This site asks a small protein to satisfy several kinds of chemistry at once: the backbone of an exposed strand, a helix whose greasy face is bordered by charges, and a set of partly polar loops. The target is a D-isomer specific 2-hydroxyacid dehydrogenase from leotiomyceta, and the binder is a 64-residue minibinder. All structures and binding outcomes described here are computed, not measured.

Target sequence: MARAGYDNIDVVACTARNILVSNCPEVVDDATADTAVFLILAALRGFNNGIMSIRNRTWTGHVPPGPLGHDPQGKTLGILGLGGIGINLKKKMEMFGMKVIYHNRSPSVLSDGAEYVSFDELLAKSDVLSLNLPLNVNTRNIISTGEFEKMKDGIVIVNTARGGVLDEDALVKALDSGKVLSVGLDVYQSEPDIHPGLLSNPHVCMLPHMGTSTVETKTKMEECTISNVRSGILTGRLVTLVPEQSKLESVPTR

Starting binder: HRRLDSFDILVVFPPDEDSPPEVVFIRFIRDDDGRLKLEFDAKADPEFAERIRKLVREVIEEVN

Predicted structure:
Amino acid sequence: MARAGYDNIDVVACTARNILVSNCPEVVDDATADTAVFLILAALRGFNNGIMSIRNRTWTGHVPPGPLGHDPQGKTLGILGLGGIGINLKKKMEMFGMKVIYHNRSPSVLSDGAEYVSFDELLAKSDVLSLNLPLNVNTRNIISTGEFEKMKDGIVIVNTARGGVLDEDALVKALDSGKVLSVGLDVYQSEPDIHPGLLSNPHVCMLPHMGTSTVETKTKMEECTISNVRSGILTGRLVTLVPEQSKLESVPTR
Amino acid sequence: HRRLDSFDILVVFPPDEDSPPEVVFIRFIRDDDGRLKLEFDAKADPEFAERIRKLVREVIEEVN
């Protein structure tokens, strides 16, 4: 099961110190999935190249620069890491006519009807691959040279999760060879430094890690925080306590 | 002891790179009179953190 944004927190140490932890599930799902929708379309259609051609004054007004793009309709979206954001993205891209498959370490009980496949099947069948994994020792560079070799020629890849799950040296080589058609990135291995091979490649659409940057999402974060604070003070329990702490006794109140 | 001398909450928001995630740490300390005192720390956008801090303080004032 993909965890919602607290993979870097030592919950065991927090429990030992009587620190209650909340990850505020679902509050970022819409904004992050919307960003992935944008990146999927931008990578399929070459929107970055189009935008830059106007700003660089290289568009002559007769034809769009670069090769023809690709429609999403009828294509397979593979989601690596189907959690709250992944399910949100699935629903949105199904409205664009995509078929959705996914891989987690085990089938998700909340898959919303998405087809579970093995990791190798995910790589082999995806026309667009969305990375939605947390970063840990098991997921660092999980998409690298060997994985690119198993992918369809001309695959599109998007990453709104963590830069460290995608080997950027290998990605640049896969882009240069044409194995990967294009990518959409909101996250990078060495932020804010951008790999030169990505920065110079017109098939790379890049955002500056802005997937949750909306007024509405920040408001939801504030509301979730206050709800948990109020509940903790009044009842000794959090509204959205992380599951790892679900067996804790209530913290005594007055 | 029926109540804690302190009560701690860590609220975690999704990480935005290899750096630590945005977090808000809130400690409530009951003094000898039973009133809640607030200790607040954050690694997050300063305007967001300050908005949270003010809202948490309002909750404390309501409870006291």
């Amino acid at each position: 099961m993909a965890r919602a944004g607290y993979d870097n927190i030592d919950v065991v140490a927090c429990t030992a110190r009587n620190i209650l932890v909340s990850n505020c599930p679902e509050v970022v799902d819409d904004a992050t999935a919307d960003t992935a929708v944008f990146l999927i379309l931008a990578a399929l259609r070459g929107f970055n190249n189009g935008i830059m051609s106007i700003r660089n004054r290289t568009w002559t007004g007769h034809v769009p620069p670069g090769p023809l793009g690709h429609d999403p309709q009828g294509k397979t979206l593979g989601i690596l890491g189907l959690g709250g954001i992944g399910i949100n993205l699935k629903k949105k891209m199904e409205m664009f006519g995509m078929k959705v498959i996914y891989h987690n370490r085990s089938p998700s009980v909340l898959s919303d009807g998405a087809e579970y496949v093995s990791f190798d099947e995910l790589l082999a069948k995806s026309d667009v691959l969305s990375l939605n994994l947390p970063l840990n020792v098991n997921t660092r560079n999980i998409i690298s040279t060997g994985e690119f070799e198993k992918m369809k020629d001309g695959i599109v890849i998007v990453n709104t999760a963590r830069g460290g799950v995608l080997d950027e040296d290998a990605l640049v080589k896969a882009l240069d060879s044409g194995k990967v058609l294009s990518v959409g990135l909101d996250v990078y291995q060495s932020e804010p430094d951008i790999h030169p091979g990505l920065l110079s490649n017109p098939h790379v659409c890049m955002l500056p890690h802005m997937g949750t940057s909306t007024v509405e999402t920040k408001t939801k974060m504030e509301e979730c925080t206050i709800s948990n604070v109020r509940s903790g003070i009044l009842t000794g329990r959090l509204v959205t306590l992380v599951p790892e702490q679900s067996k804790l006794e209530s913290v005594p109140t007055r | 002891h029926r109540r804690l001398d302190s009560f701690d909450i860590l609220v975690v928001f999704p990480p935005d790179e290899d750096s630590p995630p945005e977090v808000v740490f809130i400690r409530f300390i009951r003094d000898d009179d039973g009133r809640l005192k607030l200790e607040f720390d954050a690694k997050a956008d300063p305007e967001f953190a300050e908005r949270i801090r003010k809202l948490v303080r309002e909750v404390i004032e309501e409870v006291n």

At the start, the binder's first strand pairs with the target strand at L20 to S22, and its helix lies along the target helix from K218 to I233. Each variant is built on, and compared with, the best design so far, called the incumbent.

## Variant 1: positions 17, 48, 51 and 55

This variant changes E to L at loop position 17 and, in the helix, F to I at position 48, R to L at position 51 and L to H at position 55. It is predicted to destabilize the complex. Binder F48 covers target K218, M221 and E222, whereas isoleucine reaches only K218, and L51 cannot keep the salt bridge to target E222. Binder H55 still meets target I226, and L17 gains a backbone hydrogen bond to target R162. The helix losses plausibly outweigh that gain.

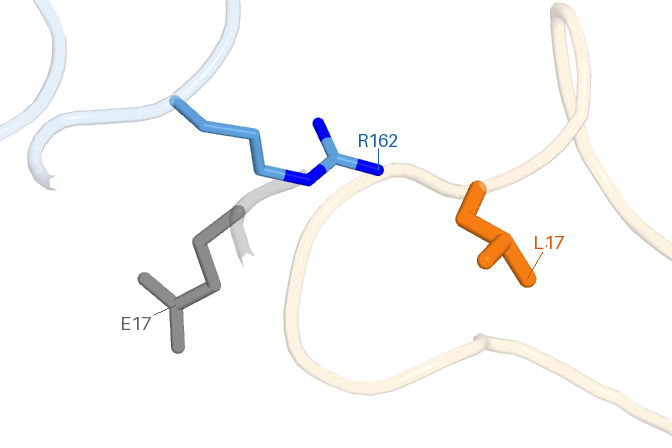
E to L at position 17 near target R162, with the old side chain gray, the new one orange and target residues blue. Dashes in these pictures mark polar contacts in a single prediction; the text follows the consensus of the predictions, so the two can differ.

## Variant 2: position 30

With R to Y at position 30, in the second strand, predicted affinity is essentially unchanged. Arginine rests against target R254, and tyrosine adds T253. Extra contact with the target's tail seems to count for little, and the starting design stays.

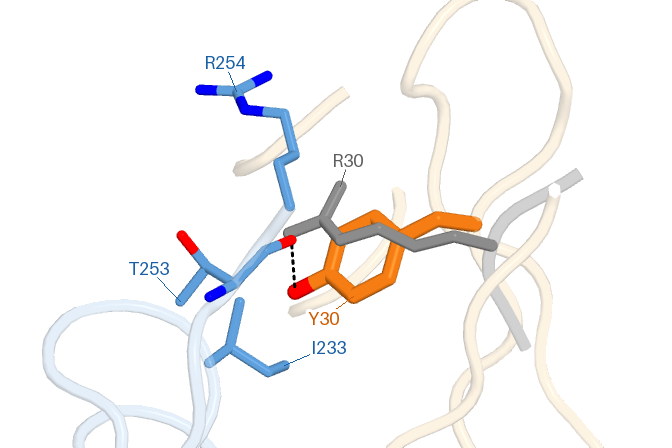
R to Y at position 30, with target I233, T253 and R254.

## Variant 3: positions 2 and 19

Two loop mutations, R to Y at position 2 and S to P at position 19, are expected to enhance affinity. Neither residue at position 2 holds a lasting contact. Binder S19 only grazes target N8, while proline sits against target D7 and its backbone hydrogen-bonds to target R162.

The binder also resettles: its L10, V11 and V12 gain target Y6, S22 and N23 respectively, while V12 leaves target Y6 and I9. Proline may help by stiffening the loop, though it is not tested alone. Both mutations enter the incumbent.

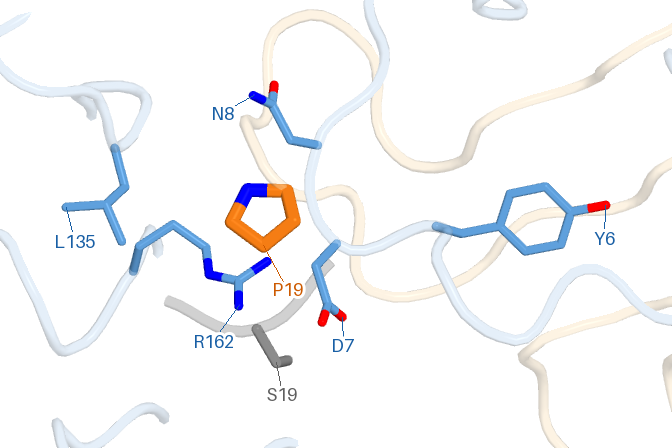
S to P at position 19, with target Y6, D7, N8, L135 and R162.

## Variant 4: positions 25 and 55

F to M at position 25, in the second strand, and L to M at helix position 55 are predicted to destabilize the complex severely. In the incumbent, binder F25 lies against target M1, Y6 and I19, and L55 against target I226. The variant yields no reliable bound structure, so its contacts cannot be read. Flexible methionine may be a poor substitute for a flat ring.

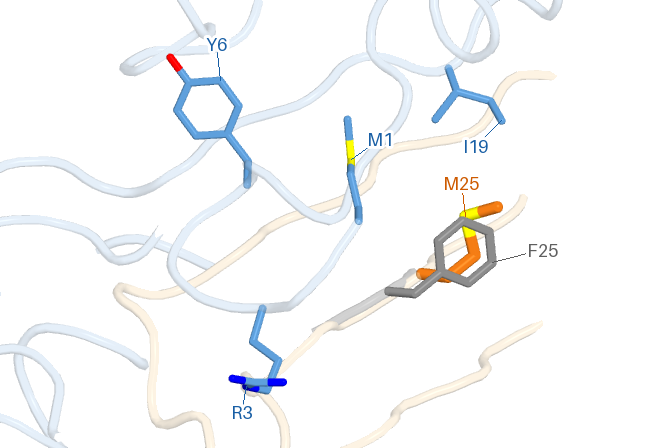
F to M at position 25, with target M1, R3, Y6 and I19.

## Variant 5: positions 10 and 41

The modelled interaction gets weaker with L to F at position 10 and D to Y at position 41, in the first and third strands. Binder F10 keeps the strand pairing and its hold on target I9 and V21, but trades Y6 for C14 and I19. Binder D41 hydrogen-bonds to the backbone of target R3, a contact that tyrosine loses. Binder V11, V12 and P19 also lose packing, which new loop contacts with target R162 and L135 apparently do not offset.

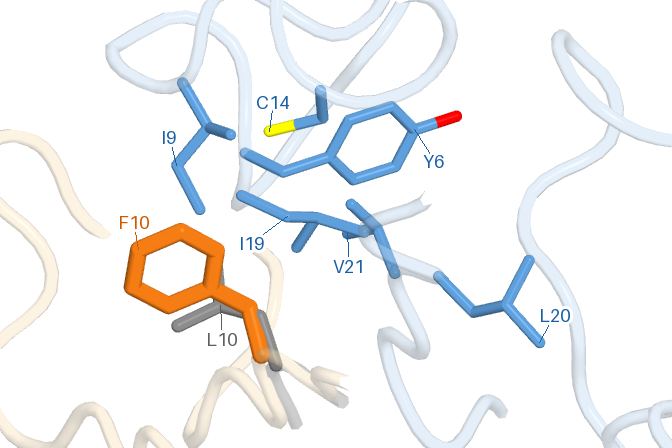
L to F at position 10, with target Y6, I9, C14, I19 and V21.

## Variant 6: position 39

E to P at position 39, in the third strand, is expected to hurt badly. Binder E39 has no persistent target contact, yet with proline no bound arrangement can be modelled with confidence. Proline lacks a backbone NH and fits poorly within strands, so the likely damage is to the binder's own sheet.

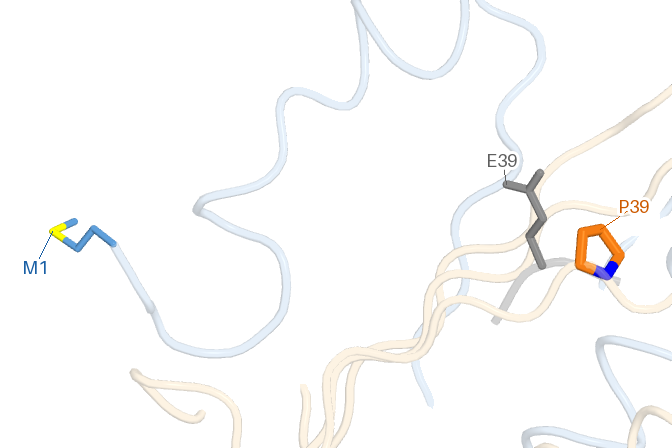
E to P at position 39, with target M1.

## Variant 7: positions 7, 13, 43 and 62

F to T at position 7, F to I at position 13, K to R at position 43 and E to D at position 62 are together expected to reduce affinity. Binder F7, in the first strand, covers target L20, G232, G236 and V251, and loop residue F13 covers target C24 and M221. Their smaller replacements keep none of this.

In the third strand, R43 loses lysine's contact with target Y6 and salt bridge to D7. In the helix, the shorter D62 loses the salt bridge to target R230. The binder shifts too, and no single mutation can be blamed.

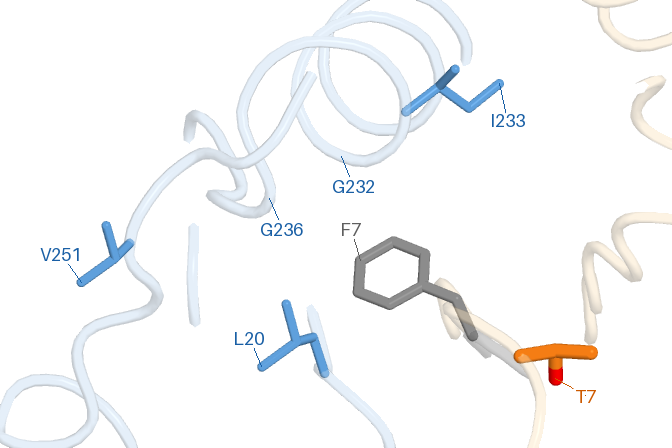
F to T at position 7, with target L20, G232, I233, G236 and V251.

## Variant 8: positions 8 and 36

D to N at position 8 and L to F at position 36, in the first and third strands, leave the modelled interaction about as strong as before. Binder N8 keeps its contact with target I19 and pairing with L20, and adds a hydrogen bond to the backbone of target N18. Binder F36 only brushes target I233, which leucine meets closely. Gains and losses may cancel as the binder shifts, and neither mutation is kept.

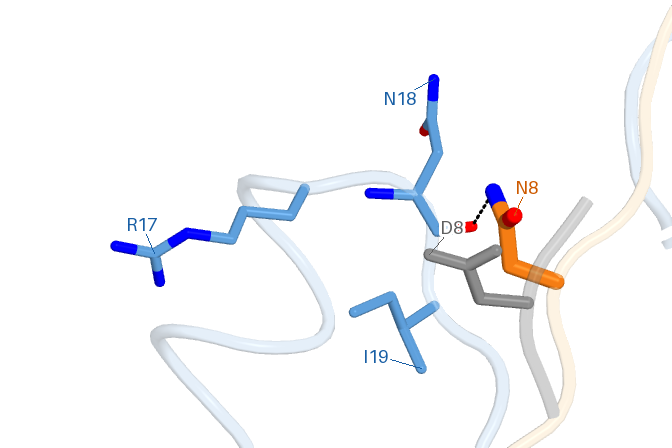
D to N at position 8, with target R17, N18 and I19.

## Variant 9: positions 10, 17, 26 and 41

This variant combines L to M at position 10, E to L at position 17, I to Q at position 26 and D to L at position 41, and is predicted to destabilize the complex. Binder M10 stays paired but swaps target Y6 for C14, L17 loosens from target R162, and L41 loses target R3. Position 26, in the second strand, remains only marginally in touch with target T225 and V229. The binder moves and its F7 leaves target L20, G236 and V251, so part of the cost may arise away from the mutations.

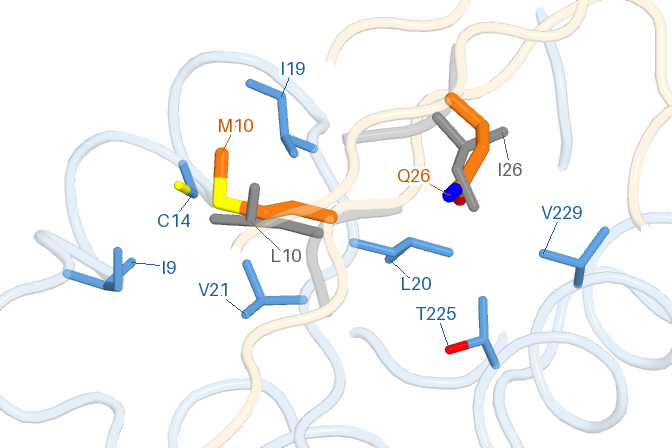
L to M at position 10 and I to Q at position 26, with target I9, C14, V21, T225 and V229.

## Variant 10: position 8

On its own, D to Y at position 8 is expected to hurt. Tyrosine retains aspartate's contact with target I19 and backbone pairing with L20, so local contacts do not explain the result. The binder shifts, however, and its V11, V12 and P15 come away from target S22 and N23, suggesting that the bulky ring disturbs how the strand sits.

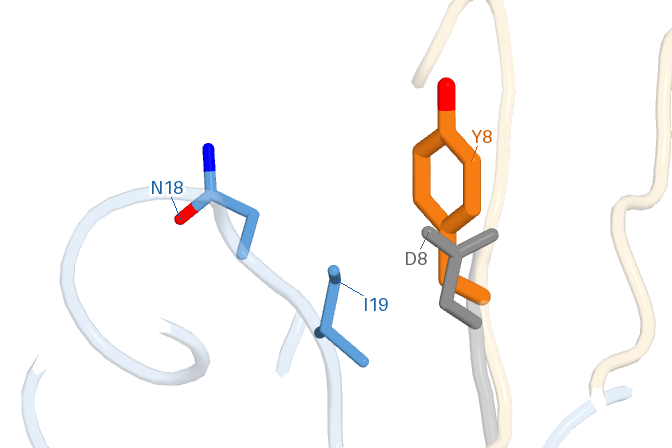
D to Y at position 8, with target N18 and I19.

## Variant 11: positions 13 and 25

With F to L at position 13 and F to V at position 25, the modelled interaction gets much weaker. Binder L13 only skims target C24, M221 and T225, and V25 loses target M1, Y6 and I19 as the binder slides. Both replacements are hydrophobic, so the size and flat shape of at least one ring probably matter.

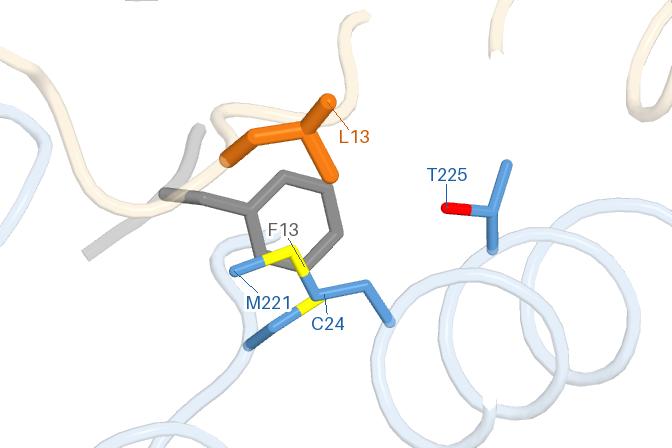
F to L at position 13, with target C24, M221 and T225.

## Variant 12: positions 39 and 43

E to S at position 39 and K to L at position 43 are expected to reduce affinity. Position 39 stays clear of the target either way. Binder L43 gives up lysine's contact with target Y6 and salt bridge to D7, and the binder repositions. That loss is the likelier cause, although serine could also affect the sheet.

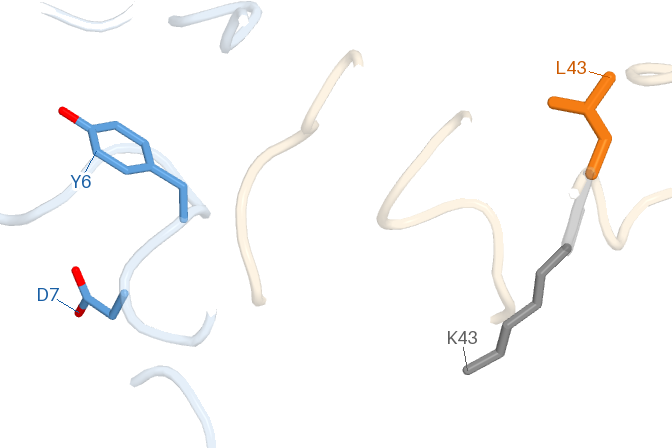
K to L at position 43, with target Y6 and D7.

## Variant 13: positions 25, 39, 41 and 48

The mutations are F to Q at position 25, E to F at position 39, D to R at position 41 and F to D at position 48, and they are predicted to destabilize the complex. Binder Q25 loses the patch around target Y6, R41 loses target R3, and F39 finds no partner. Binder D48 forms a salt bridge with target K218 but uncovers M221 and E222. An exposed ion pair probably cannot repay so much lost packing.

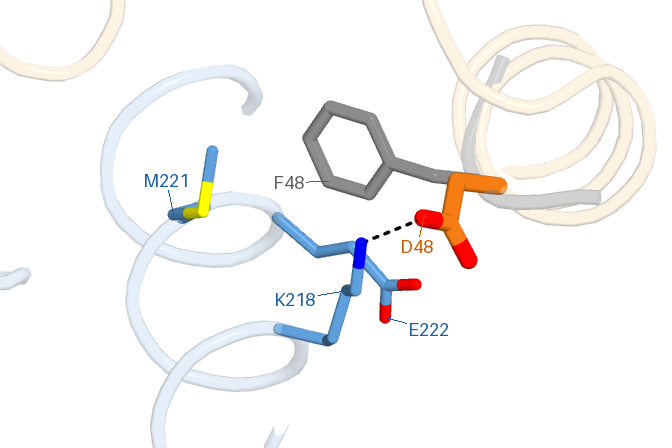
F to D at position 48, with target K218, M221 and E222.

## Variant 14: position 16

D to F at loop position 16 is predicted to stabilize the complex. Aspartate makes only glancing contact with target N23 and P134, whereas phenylalanine lies against target G5 and R162. Aromatic rings often pair well with arginine, which may explain the gain despite looser contact with target S22 and N23. The incumbent now includes F16.

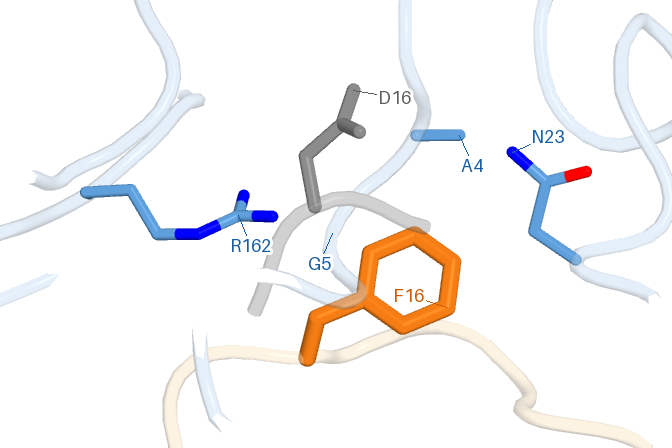
D to F at position 16, with target A4, G5, N23 and R162.

## Variant 15: position 16

F to K at position 16 is expected to reduce affinity. Lysine leaves target G5 and R162 and merely brushes N23. Both charged residues tried here fare worse than phenylalanine, suggesting that this spot favors nonpolar surface.

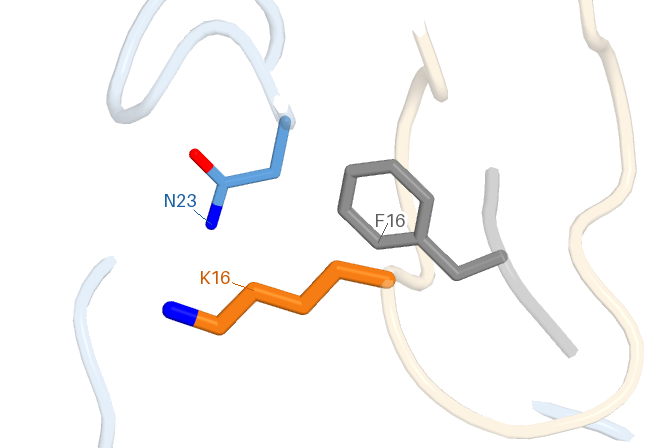
F to K at position 16, with target N23.

## Variant 16: positions 4, 23, 30 and 55

With L to G at position 4, V to I at position 23, R to K at position 30 and L to A at position 55, predicted affinity falls sharply. Near the binder's N-terminus, G4 loses target V251, and in the helix A55 keeps target I226 but loses E222. In the second strand, I23 stays at the fringe of target I9, while K30 gains a hydrogen bond to the backbone of target R254. Trimming the leucines may be responsible, but the contacts hardly explain so large a drop.

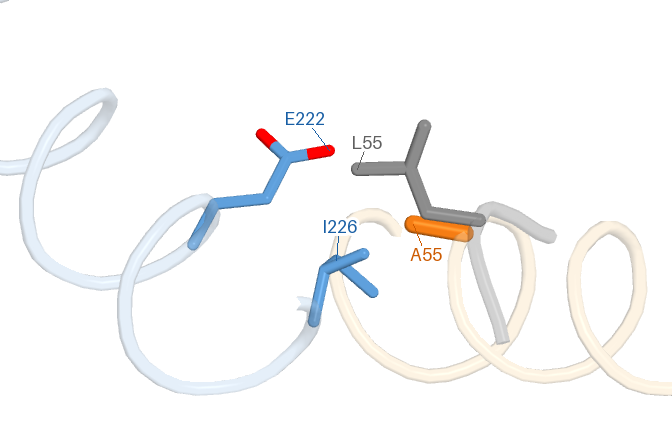
L to A at position 55, with target E222 and I226.

## Variant 17: positions 14, 15, 17 and 55

The modelled interaction gets stronger with P to G at position 14, P to E at position 15, E to I at position 17 and L to R at position 55. Binder P14 rests on target V28. Glycine, which is more flexible and has a backbone NH, instead hydrogen-bonds to target N23 and C24, extending the backbone pairing.

Where P15 only grazes target T212, E15 meets target G83 and hydrogen-bonds to the backbone of G84, despite the like charge of target D29 nearby. Binder I17 trades a salt bridge with target R162 for hydrophobic contact with target V11 and V242. Binder R55 keeps leucine's contacts with target E222 and I226 and adds a salt bridge to E222. The credit cannot be divided, and all these mutations are carried forward.

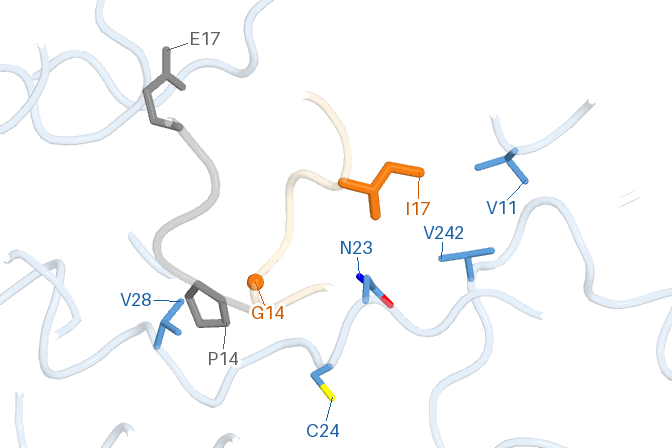
E to I at position 17 and P to G at position 14, with target V11, N23, C24, V28 and V242.

## Variant 18: positions 12 and 16

V to P at loop position 12 and F to Y at position 16 are expected to hurt. Binder V12 pairs with the backbone of target S22 and touches N23. Proline, unable to donate a hydrogen bond, only rests on target V21, and binder G14 loses its bonds to target N23 and C24 as well.

Binder F16, now nestled among target N132, L133, P134 and R162, gives way to a tyrosine that lies by target V11, N23 and V242 and hydrogen-bonds to E244. Either the broken pairing or the displaced ring could account for the loss.

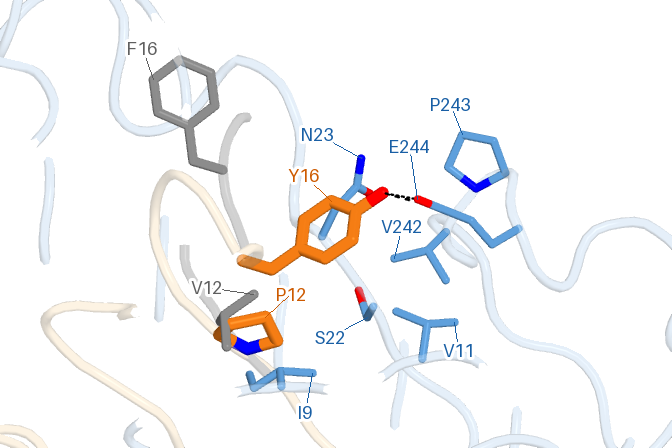
F to Y at position 16 and V to P at position 12, with target V11, S22, N23, V242 and E244.

## The best design and what the target wants

The best design is variant 17, which carries Y2, G14, E15, F16, I17, P19 and R55. Its interface is modelled with confidence, and it is predicted to bind far better than the starting design.

Final binder: HYRLDSFDILVVFGEFIDPPPEVVFIRFIRDDDGRLKLEFDAKADPEFAERIRKRVREVIEEVN

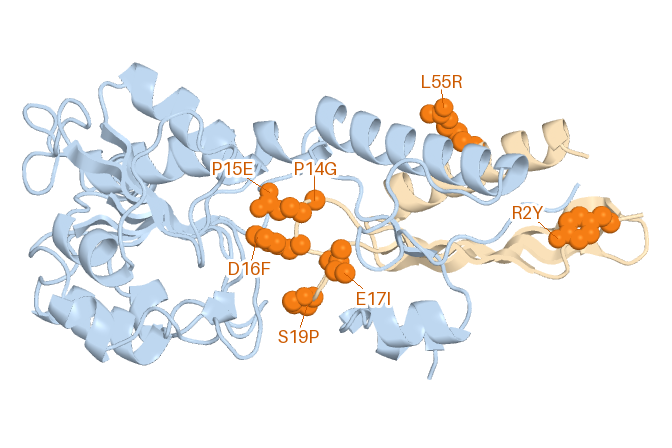
The whole final complex, with the target pale blue, the binder pale orange and side chains that differ from the start as orange spheres.

The predictions favor backbone pairing from binder positions 8, 10, 12 and 14 to target L20 through C24, with a small polar residue at 8, leucine at 10 and glycine at 14. They favor phenylalanine at binder position 7 by target L20 and G232, at 13 by C24 and M221, at 25 by Y6 and I19, at 48 by K218 to E222, and at 16 by P134 and R162. Of these, only position 16 is tested alone. The favored loop also places binder I17 against target V11 and V242, and P19 by target R162.

Along the target helix, the preferred design covers T225, V229 and I233 with hydrophobic side chains. Charges line the rim: binder R51 and R55 pair with target E222, E62 with R230, D41 with R3 and K43 with D7.

The predictions argue against shrinking the aromatic anchors, removing those charge pairs, putting a bulky ring at position 8 or a charge at 16, and placing proline where the backbone must donate a hydrogen bond, as at 12 and probably 39.